The target is the DUF3168 domain-containing protein from Lichenihabitans psoromatis.

Target sequence: MIEPTYALQVAMTAALKAGQGVGAPLFDRVPVTTPDPYVSLGDHRFVPAAADCLDRLGAVHSTLHVFSTAYGSKEARAIAGAIIDRLDHAVIDLGPDWGAIEIAFTGSRIVPEPDGKTSHVVITFTTLLDPA

Starting nanobody, numbered sequentially along its chain: QVQLVESGGGLVQPGGSLRLSCVDSRSSFDYSFMNWYRQAPGKERELVAALGSRGGTIYADSVKGRFTISRDNAKNTVYLQMRDLKPEDTAVYYCNLLDRRTRRRLPWGQGTQVTVSS

In silico complex, binder last:
Amino acid sequence: MIEPTYALQVAMTAALKAGQGVGAPLFDRVPVTTPDPYVSLGDHRFVPAAADCLDRLGAVHSTLHVFSTAYGSKEARAIAGAIIDRLDHAVIDLGPDWGAIEIAFTGSRIVPEPDGKTSHVVITFTTLLDPA
Amino acid sequence: QVQLVESGGGLVQPGGSLRLSCVDSRSSFDYSFMNWYRQAPGKERELVAALGSRGGTIYADSVKGRFTISRDNAKNTVYLQMRDLKPEDTAVYYCNLLDRRTRRRLPWGQGTQVTVSS
Repeated sequence: MIEPTYALQVAMTAALKAGQGVGAPLFDRVPVTTPDPYVSLGDHRFVPAAADCLDRLGAVHSTLHVFSTAYGSKEARAIAGAIIDRLDHAVIDLGPDWGAIEIAFTGSRIVPEPDGKTSHVVITFTTLLDPA
Repeated sequence: QVQLVESGGGLVQPGGSLRLSCVDSRSSFDYSFMNWYRQAPGKERELVAALGSRGGTIYADSVKGRFTISRDNAKNTVYLQMRDLKPEDTAVYYCNLLDRRTRRRLPWGQGTQVTVSS
């Protein structure tokens, strides 16, 4: 079983960087002194297809995080919107092991931060996989 | 049993055109991710074209500009319009549908043979 999460992350990064980008730099692993705004995108969870003869597809569940200290939540919400616009229903070729896939937006929420001034948006996606 | 039915293949000369069809008697195309694959003798099945549930498309480099994937939700049909056919396009063509609501792939059908020969 070829593990798909790195290939998916590379493809997501390309989609998010296209054109004018999403309004913030993207990180797999956020450096300690990273200035905001930024996007953390390295959180993927692969669930293989069930082994029990059910005809159910495997999936990758991806979580992206937007951080901003601009006044209010406007900047963070704008970056999240750009992320959703670029990834939701995106059709991507993951190569010969995984073929074509379509990313689905599954939800977003704002999470309060202890400092009272950082806006943090959590955005989730699911990608169904049909191994070639 | 539910099965995709591919049709529209045949023997054509180089430069010719064909339109392949794929029909599923069940409805739900609104939530489906749709693909065409092909398999030439002695080779693995390869992606030809994909159509997302909201109209995004991708094509294999070998067919860009010559092939177009589309769908007609009223007829529960996905199409592959093939133009400027070449001998290397000779293969059995299969459609594939993934249903995002149920997280299931429909079983492969028998495919439709396309032969491009002078």

All structures and binding effects described here come from computation, not from measurement.

The first trial puts lysine in place of the binder's Arg103, in CDR3, and the variant is predicted to bind far more weakly. Arg103 lies against the target's Leu128 and forms a backbone-to-backbone hydrogen bond with its Leu57. With lysine, the nanobody sits differently and this residue only grazes the target's Ala100 and Glu102. The positive charge is unchanged, so arginine's reach and flat tip may be what hold the loop in position. The starting design remains the baseline, the best so far.

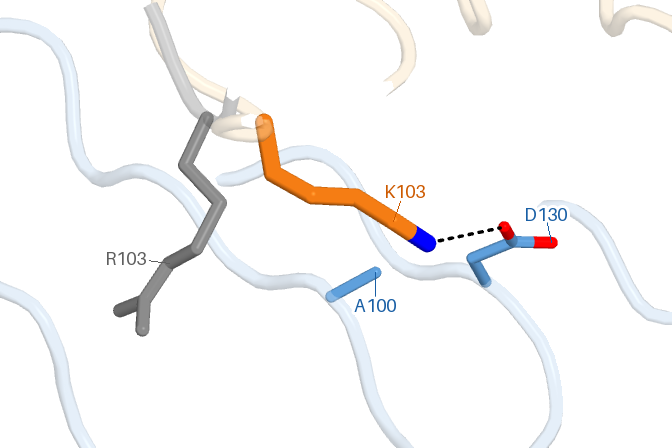
Lysine in place of Arg103 near the target's Ala100 and Asp130, with the old binder laid onto the new pose, the old side chain gray, the new one orange and target residues blue. The close-ups each come from a single predicted structure, whose polar contacts are dashed; some don't hold up in repeat predictions, and the text doesn't count them.

Trial 2 combines phenylalanine in place of Leu98 with tyrosine in place of Arg105, both in CDR3, and ranks far lower. In the baseline, Leu98 rests against the target's Leu57 and Asp130, and Arg105 forms a salt bridge with that aspartate. The variant has no reliable modelled arrangement. Either the added bulk or the lost charge pairing could be responsible.

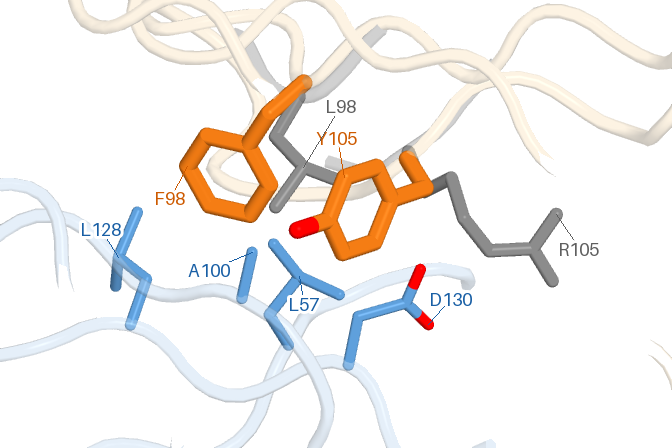
Phenylalanine in place of Leu98 and tyrosine in place of Arg105, laid onto the earlier pose by the target's Leu57, Leu128 and Asp130.

With asparagine in place of Gly56, in CDR2, the nanobody of trial 3 is expected to be a stronger binder. Glycine hardly reaches the target's Val91, whereas asparagine lies against it and hydrogen-bonds to the backbone of the target's His89. A short amide seems well suited to this exposed stretch of strand. Elsewhere, the binder's Tyr37 gains a hydrogen bond to the backbone of the target's Ala100 and its Leu47 meets the target's Asp93, while its Ile58 loses touch with Ala100. Asn56 is carried forward into the new baseline.

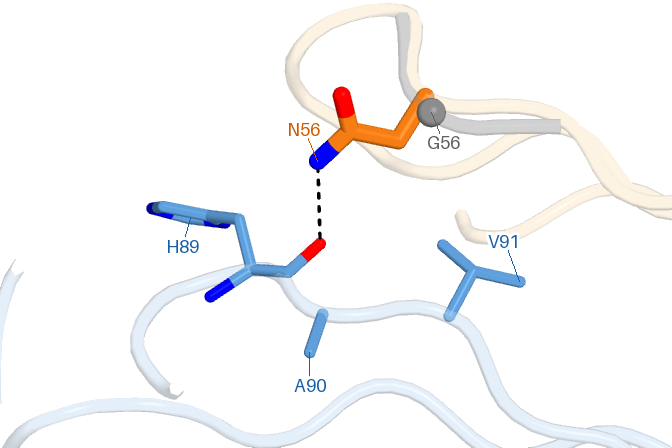
Asparagine in place of Gly56, beside the target's His89, Ala90 and Val91.

Trial 4 places methionine in place of Gly52, also in CDR2, and the modelled interaction gets much weaker. The glycine makes only glancing contact with the target's Val91 and Glu102, and with methionine the complex cannot be placed with confidence. There may be too little room for a long side chain, or the loop may need glycine's backbone freedom.

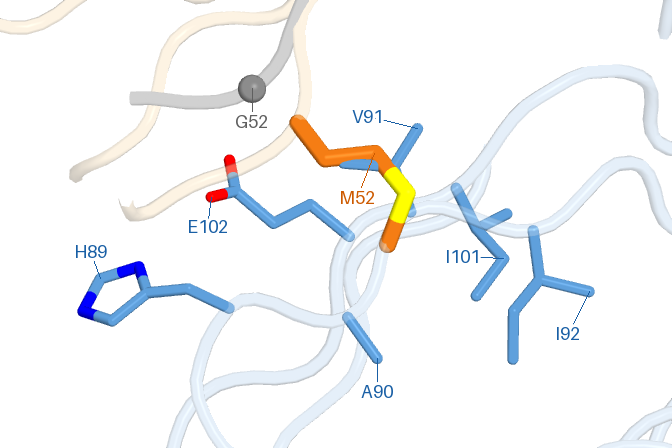
Methionine in place of Gly52, laid onto the earlier pose near the target's Val91, Ile101 and Glu102.

In trial 5, aspartate in place of Gly52 together with lysine in place of Arg103 is expected to reduce affinity sharply. No dependable pose emerges. Aspartate would bring a negative charge close to the target's Glu102, while the baseline's contacts with the target's Leu57 and Leu128 involve Arg103. The lysine already fared badly alone, so aspartate's share is unknown.

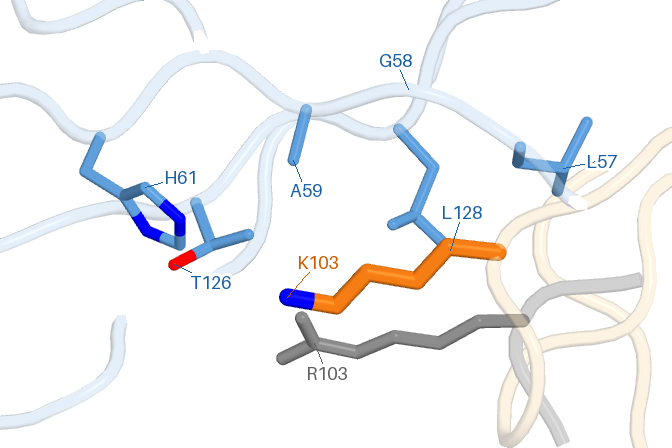
Lysine in place of Arg103, laid onto the earlier pose near the target's Leu57, Thr126 and Leu128.

Trial 6 pairs tyrosine in place of Arg54 with leucine in place of Asn56, and this CDR2 variant is predicted to bind much more weakly. Both original residues hydrogen-bond to the target's His89, with Asn56 engaging its backbone. Leucine's side chain cannot make such a bond, but the variant's placement is too uncertain to show which contacts survive.

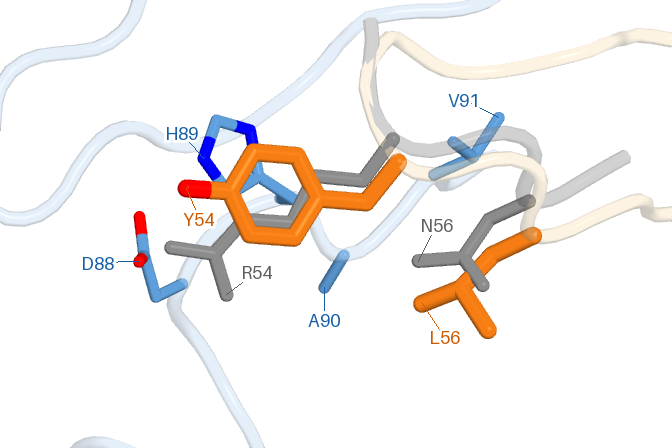
Tyrosine in place of Arg54 and leucine in place of Asn56, near the target's Asp88, His89 and Val91.

Asparagine in place of Arg54 and valine in place of Leu98 make up trial 7, which ranks far below the baseline. Asn54 still touches the target's His89 but lacks arginine's hydrogen bond. Val98, shorter than leucine, keeps no consistent contact where Leu98 met the target's Leu57 and Asp130. Both positions give something up, and the trial cannot separate their effects.

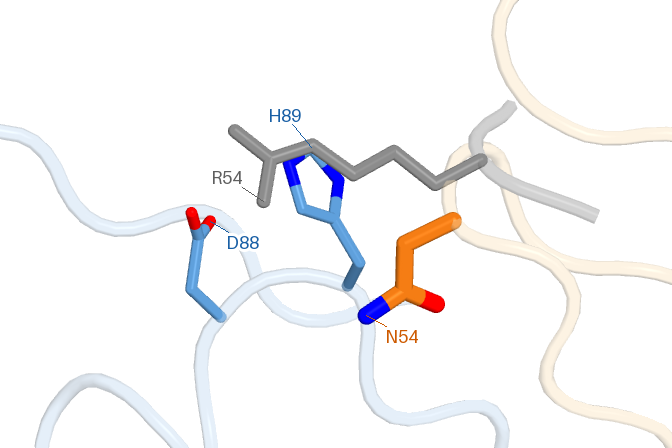
Asparagine in place of Arg54, next to the target's Asp88 and His89.

Trial 8, valine in place of Ile58 in CDR2, leaves predicted affinity about the same. Isoleucine spans the target's Val91, Ile92 and Asp93, while valine reaches only Val91. The hydrophobic contact with Val91 may be the useful part, with the others adding little. The baseline keeps Ile58.

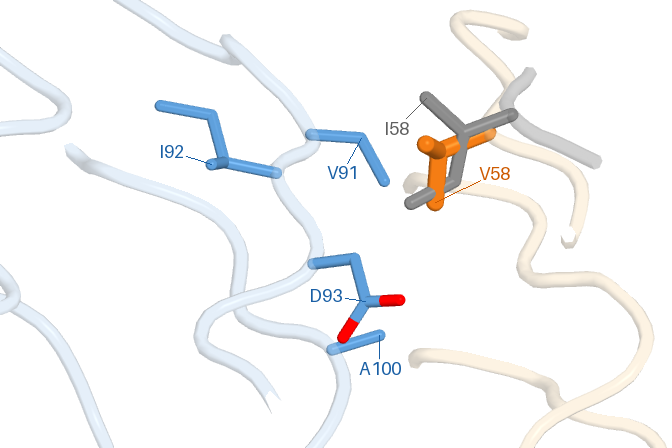
Valine in place of Ile58, by the target's Val91, Ile92, Asp93 and Ala100.

Tyrosine in place of Arg54 comes alone in trial 9, and the modelled interaction is essentially unchanged. The ring lies against the target's His89 without the hydrogen bond that arginine made, so neither that bond nor the positive charge appears necessary. This suggests that the drop in trial 6 came from Leu56, alone or in combination with the tyrosine. Arg54 stays.

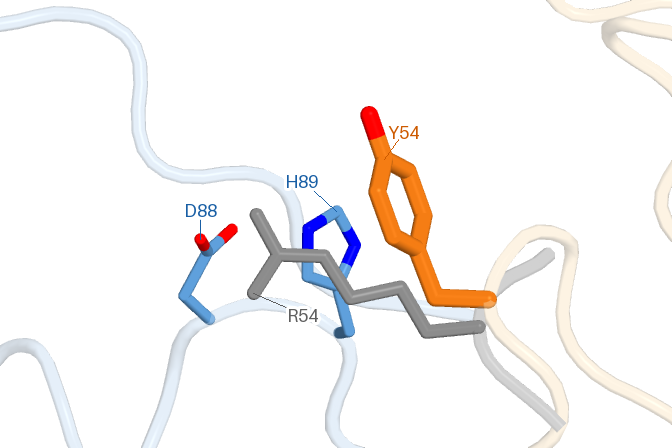
Tyrosine in place of Arg54, next to the target's Asp88 and His89.

Trial 10 has tyrosine in place of Ser53 and valine in place of Asn56, and is expected to be a far weaker binder. In the baseline, Ser53 of CDR2 hydrogen-bonds to the target's His89 and Glu102, using its backbone as well for the glutamate. A large ring may not fit there, and valine lacks the amide with which Asn56 binds the target's backbone. Both explanations are tentative, since the variant finds no convincing position.

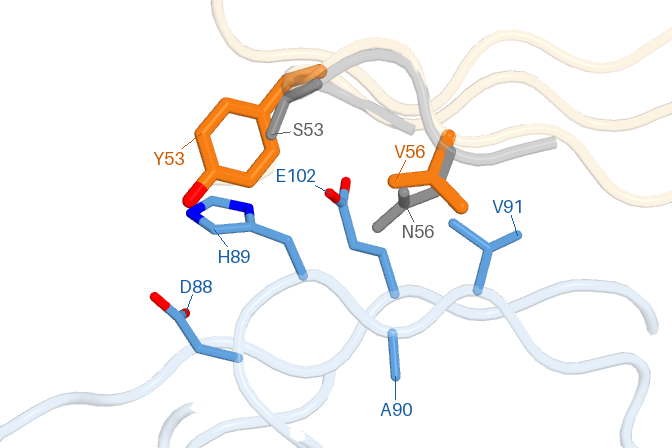
Tyrosine in place of Ser53 and valine in place of Asn56, laid onto the earlier pose by the target's His89, Val91 and Glu102.

For trial 11, with isoleucine in place of Asn56 and lysine in place of Arg104, the modelled interaction gets far weaker. Arg104, in CDR3, forms a salt bridge with the target's Asp55, although it also sits near the like-charged Arg56 of the target. Lysine could in principle keep that bridge, whereas isoleucine cannot supply Asn56's hydrogen bond. The pose is unreliable, however, and neither change can be singled out.

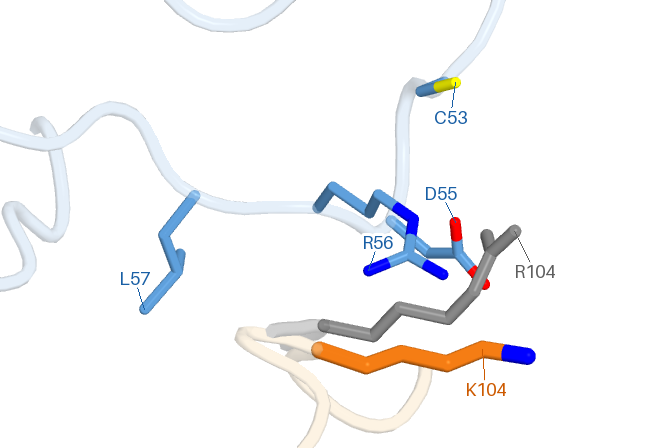
Lysine in place of Arg104, near the target's Asp55, Arg56 and Leu57.

Trial 12 brings leucine in place of Phe33, in CDR1, and leucine in place of Arg100, in CDR3, and the variant is predicted to bind more tightly. Leu33 keeps the ring's contacts with the target's Val91, Ala100 and Ile101 but no longer reaches Glu102. Leu100 still lies against the target's Glu102 and Leu128, giving up arginine's salt bridge to the glutamate and its hydrogen bond to the target's His89.

The lost contacts do not explain the gain. Possibly the leucines fit this partly hydrophobic surface more comfortably, and the salt bridge was worth little once the cost of stripping water from its charges was paid. Neither change can take the credit alone, and both join Asn56 in the new baseline.

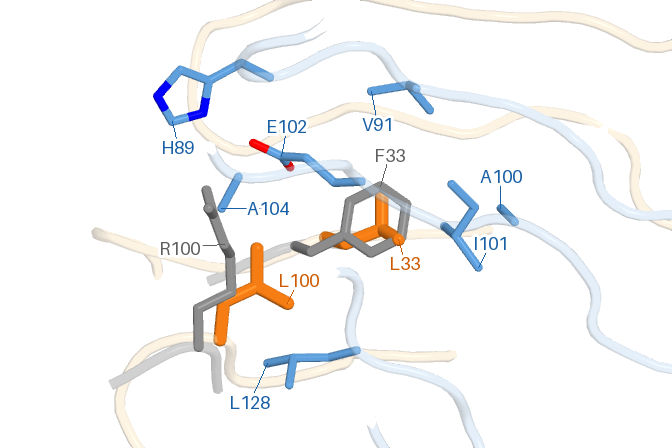
Leucines in place of Phe33 and Arg100, among the target's His89, Val91, Ala100, Ile101, Glu102 and Leu128.

With tyrosine in place of Gly52, trial 13 ranks far lower. The glycine still only skims the target's Val91 and Glu102, yet adding a ring leaves no trustworthy pose. As with methionine, light contact does not seem to mean that there is space to fill.

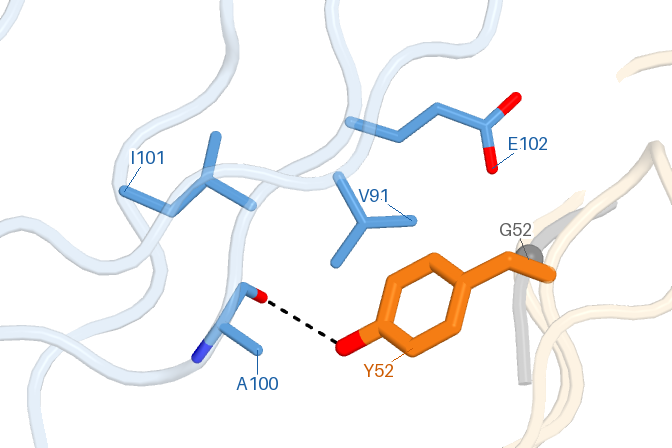
Tyrosine in place of Gly52, by the target's Val91, Ala100, Ile101 and Glu102.

Arginine in place of Tyr31, in CDR1, is the change in trial 14, and it is expected to have little effect on affinity. Tyrosine only brushes the target's His89 and Ala104, and arginine makes no lasting contact. The position probably lies at the rim of the interface, and the baseline retains its tyrosine.

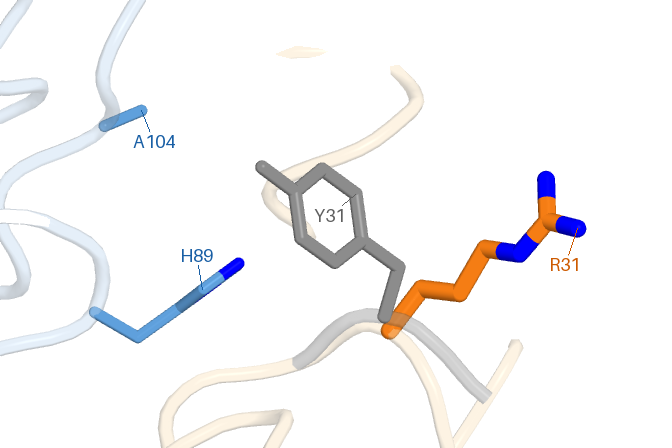
Arginine in place of Tyr31, near the target's His89 and Ala104.

Trial 15 joins valine in place of Ala50, in CDR2, with valine in place of Leu98, and is expected to reduce affinity greatly. Val50 makes fuller contact with the target's Val91 and Ala100 than alanine did, but Val98 almost loses the target's Leu57. The binder's Leu47, Leu100 and Arg105 also lose close contact with the target's Ala100, Leu128 and Asp130, respectively. Val50 may wedge the surfaces apart, or Val98 may leave CDR3 poorly supported. Val98 was also present in trial 7, which makes it a suspect without isolating it.

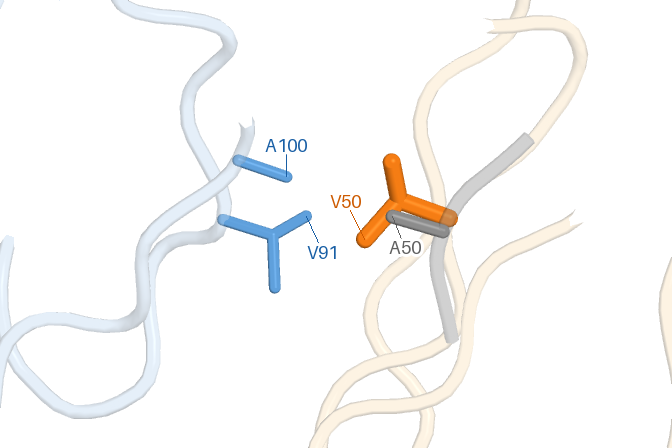
Valine in place of Ala50, facing the target's Val91 and Ala100.

Trial 16 returns to methionine in place of Gly52, now on the baseline with Leu33 and Leu100, and the variant is predicted to bind far more weakly. Glycine's slight contact with the target's Val91 and Glu102 again gives way to an unresolved pose. The smaller residue at binder position 33 apparently does not make methionine easier to accommodate.

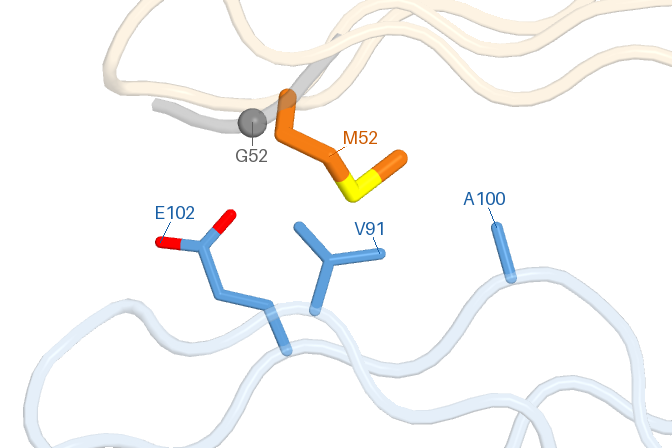
Methionine in place of Gly52, near the target's Val91, Ala100 and Glu102.

In trial 17, alanine in place of Gly52 plus isoleucine in place of Asn56 is expected to give a much weaker binder. Ala52 rests against the target's Val91 and Glu102, and Ile56 keeps contact with Val91 but loses the hydrogen bond to the target's His89 backbone. The binder's Leu33 gains contact with Glu102, while its Ile58 leaves the target's Asp93. The added contacts do not compensate, perhaps because the hydrogen bond matters more or because even a methyl group strains position 52.

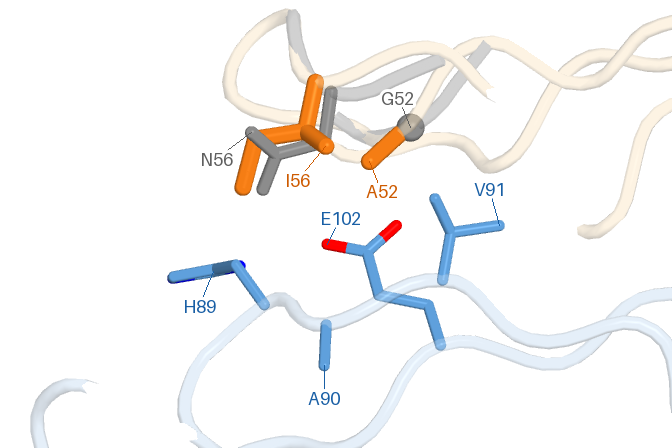
Alanine in place of Gly52 and isoleucine in place of Asn56, by the target's His89, Val91 and Glu102.

The best design overall comes from trial 12 and carries Leu33, Asn56 and Leu100. It ranks far higher than the starting nanobody, and its interface is predicted with confidence.

Final sequence: QVQLVESGGGLVQPGGSLRLSCVDSRSSFDYSLMNWYRQAPGKERELVAALGSRGNTIYADSVKGRFTISRDNAKNTVYLQMRDLKPEDTAVYYCNLLDLRTRRRLPWGQGTQVTVSS

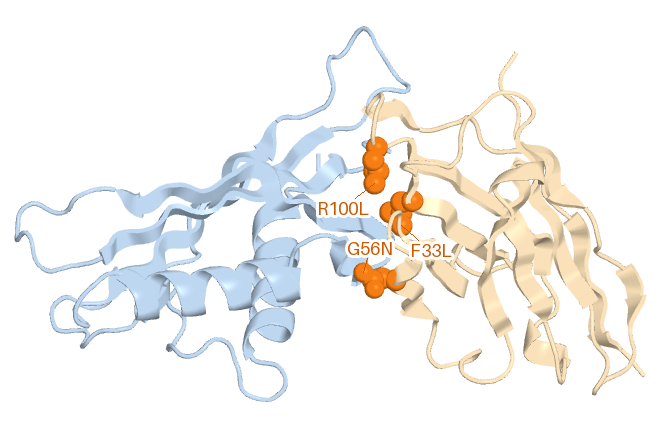
The whole final complex, with the target pale blue, the binder pale orange and the side chains that differ from the start as orange spheres.

The predictions favor a binder that covers the target's strand residues Val91, Ala100 and Ile101 with aliphatic side chains and secures the neighboring polar groups with short ones. Leu33, Ile58 and the framework's Leu47 provide the cover, with valine tolerated at 58. Asn56 hydrogen-bonds to the backbone of the target's His89, and Ser53 to its Glu102. Binder position 54 accepts either arginine or tyrosine against His89, and position 31 appears to matter little.

In CDR3, the favored design sets Leu98 against the target's Leu57 and Leu100 against its Leu128 and Glu102, with no need for a salt bridge to that glutamate. Arg103 also meets Leu128 and pairs its backbone with that of Leu57, while Arg104 and Arg105 form salt bridges with the target's Asp55 and Asp130.

The clearest things to avoid in the binder, by these predictions, are a large side chain at 52, where glycine is favored, and lysine at 103. Hydrophobic replacements for Asn56 and replacements for Leu98 also ranked far lower every time, though always alongside another change.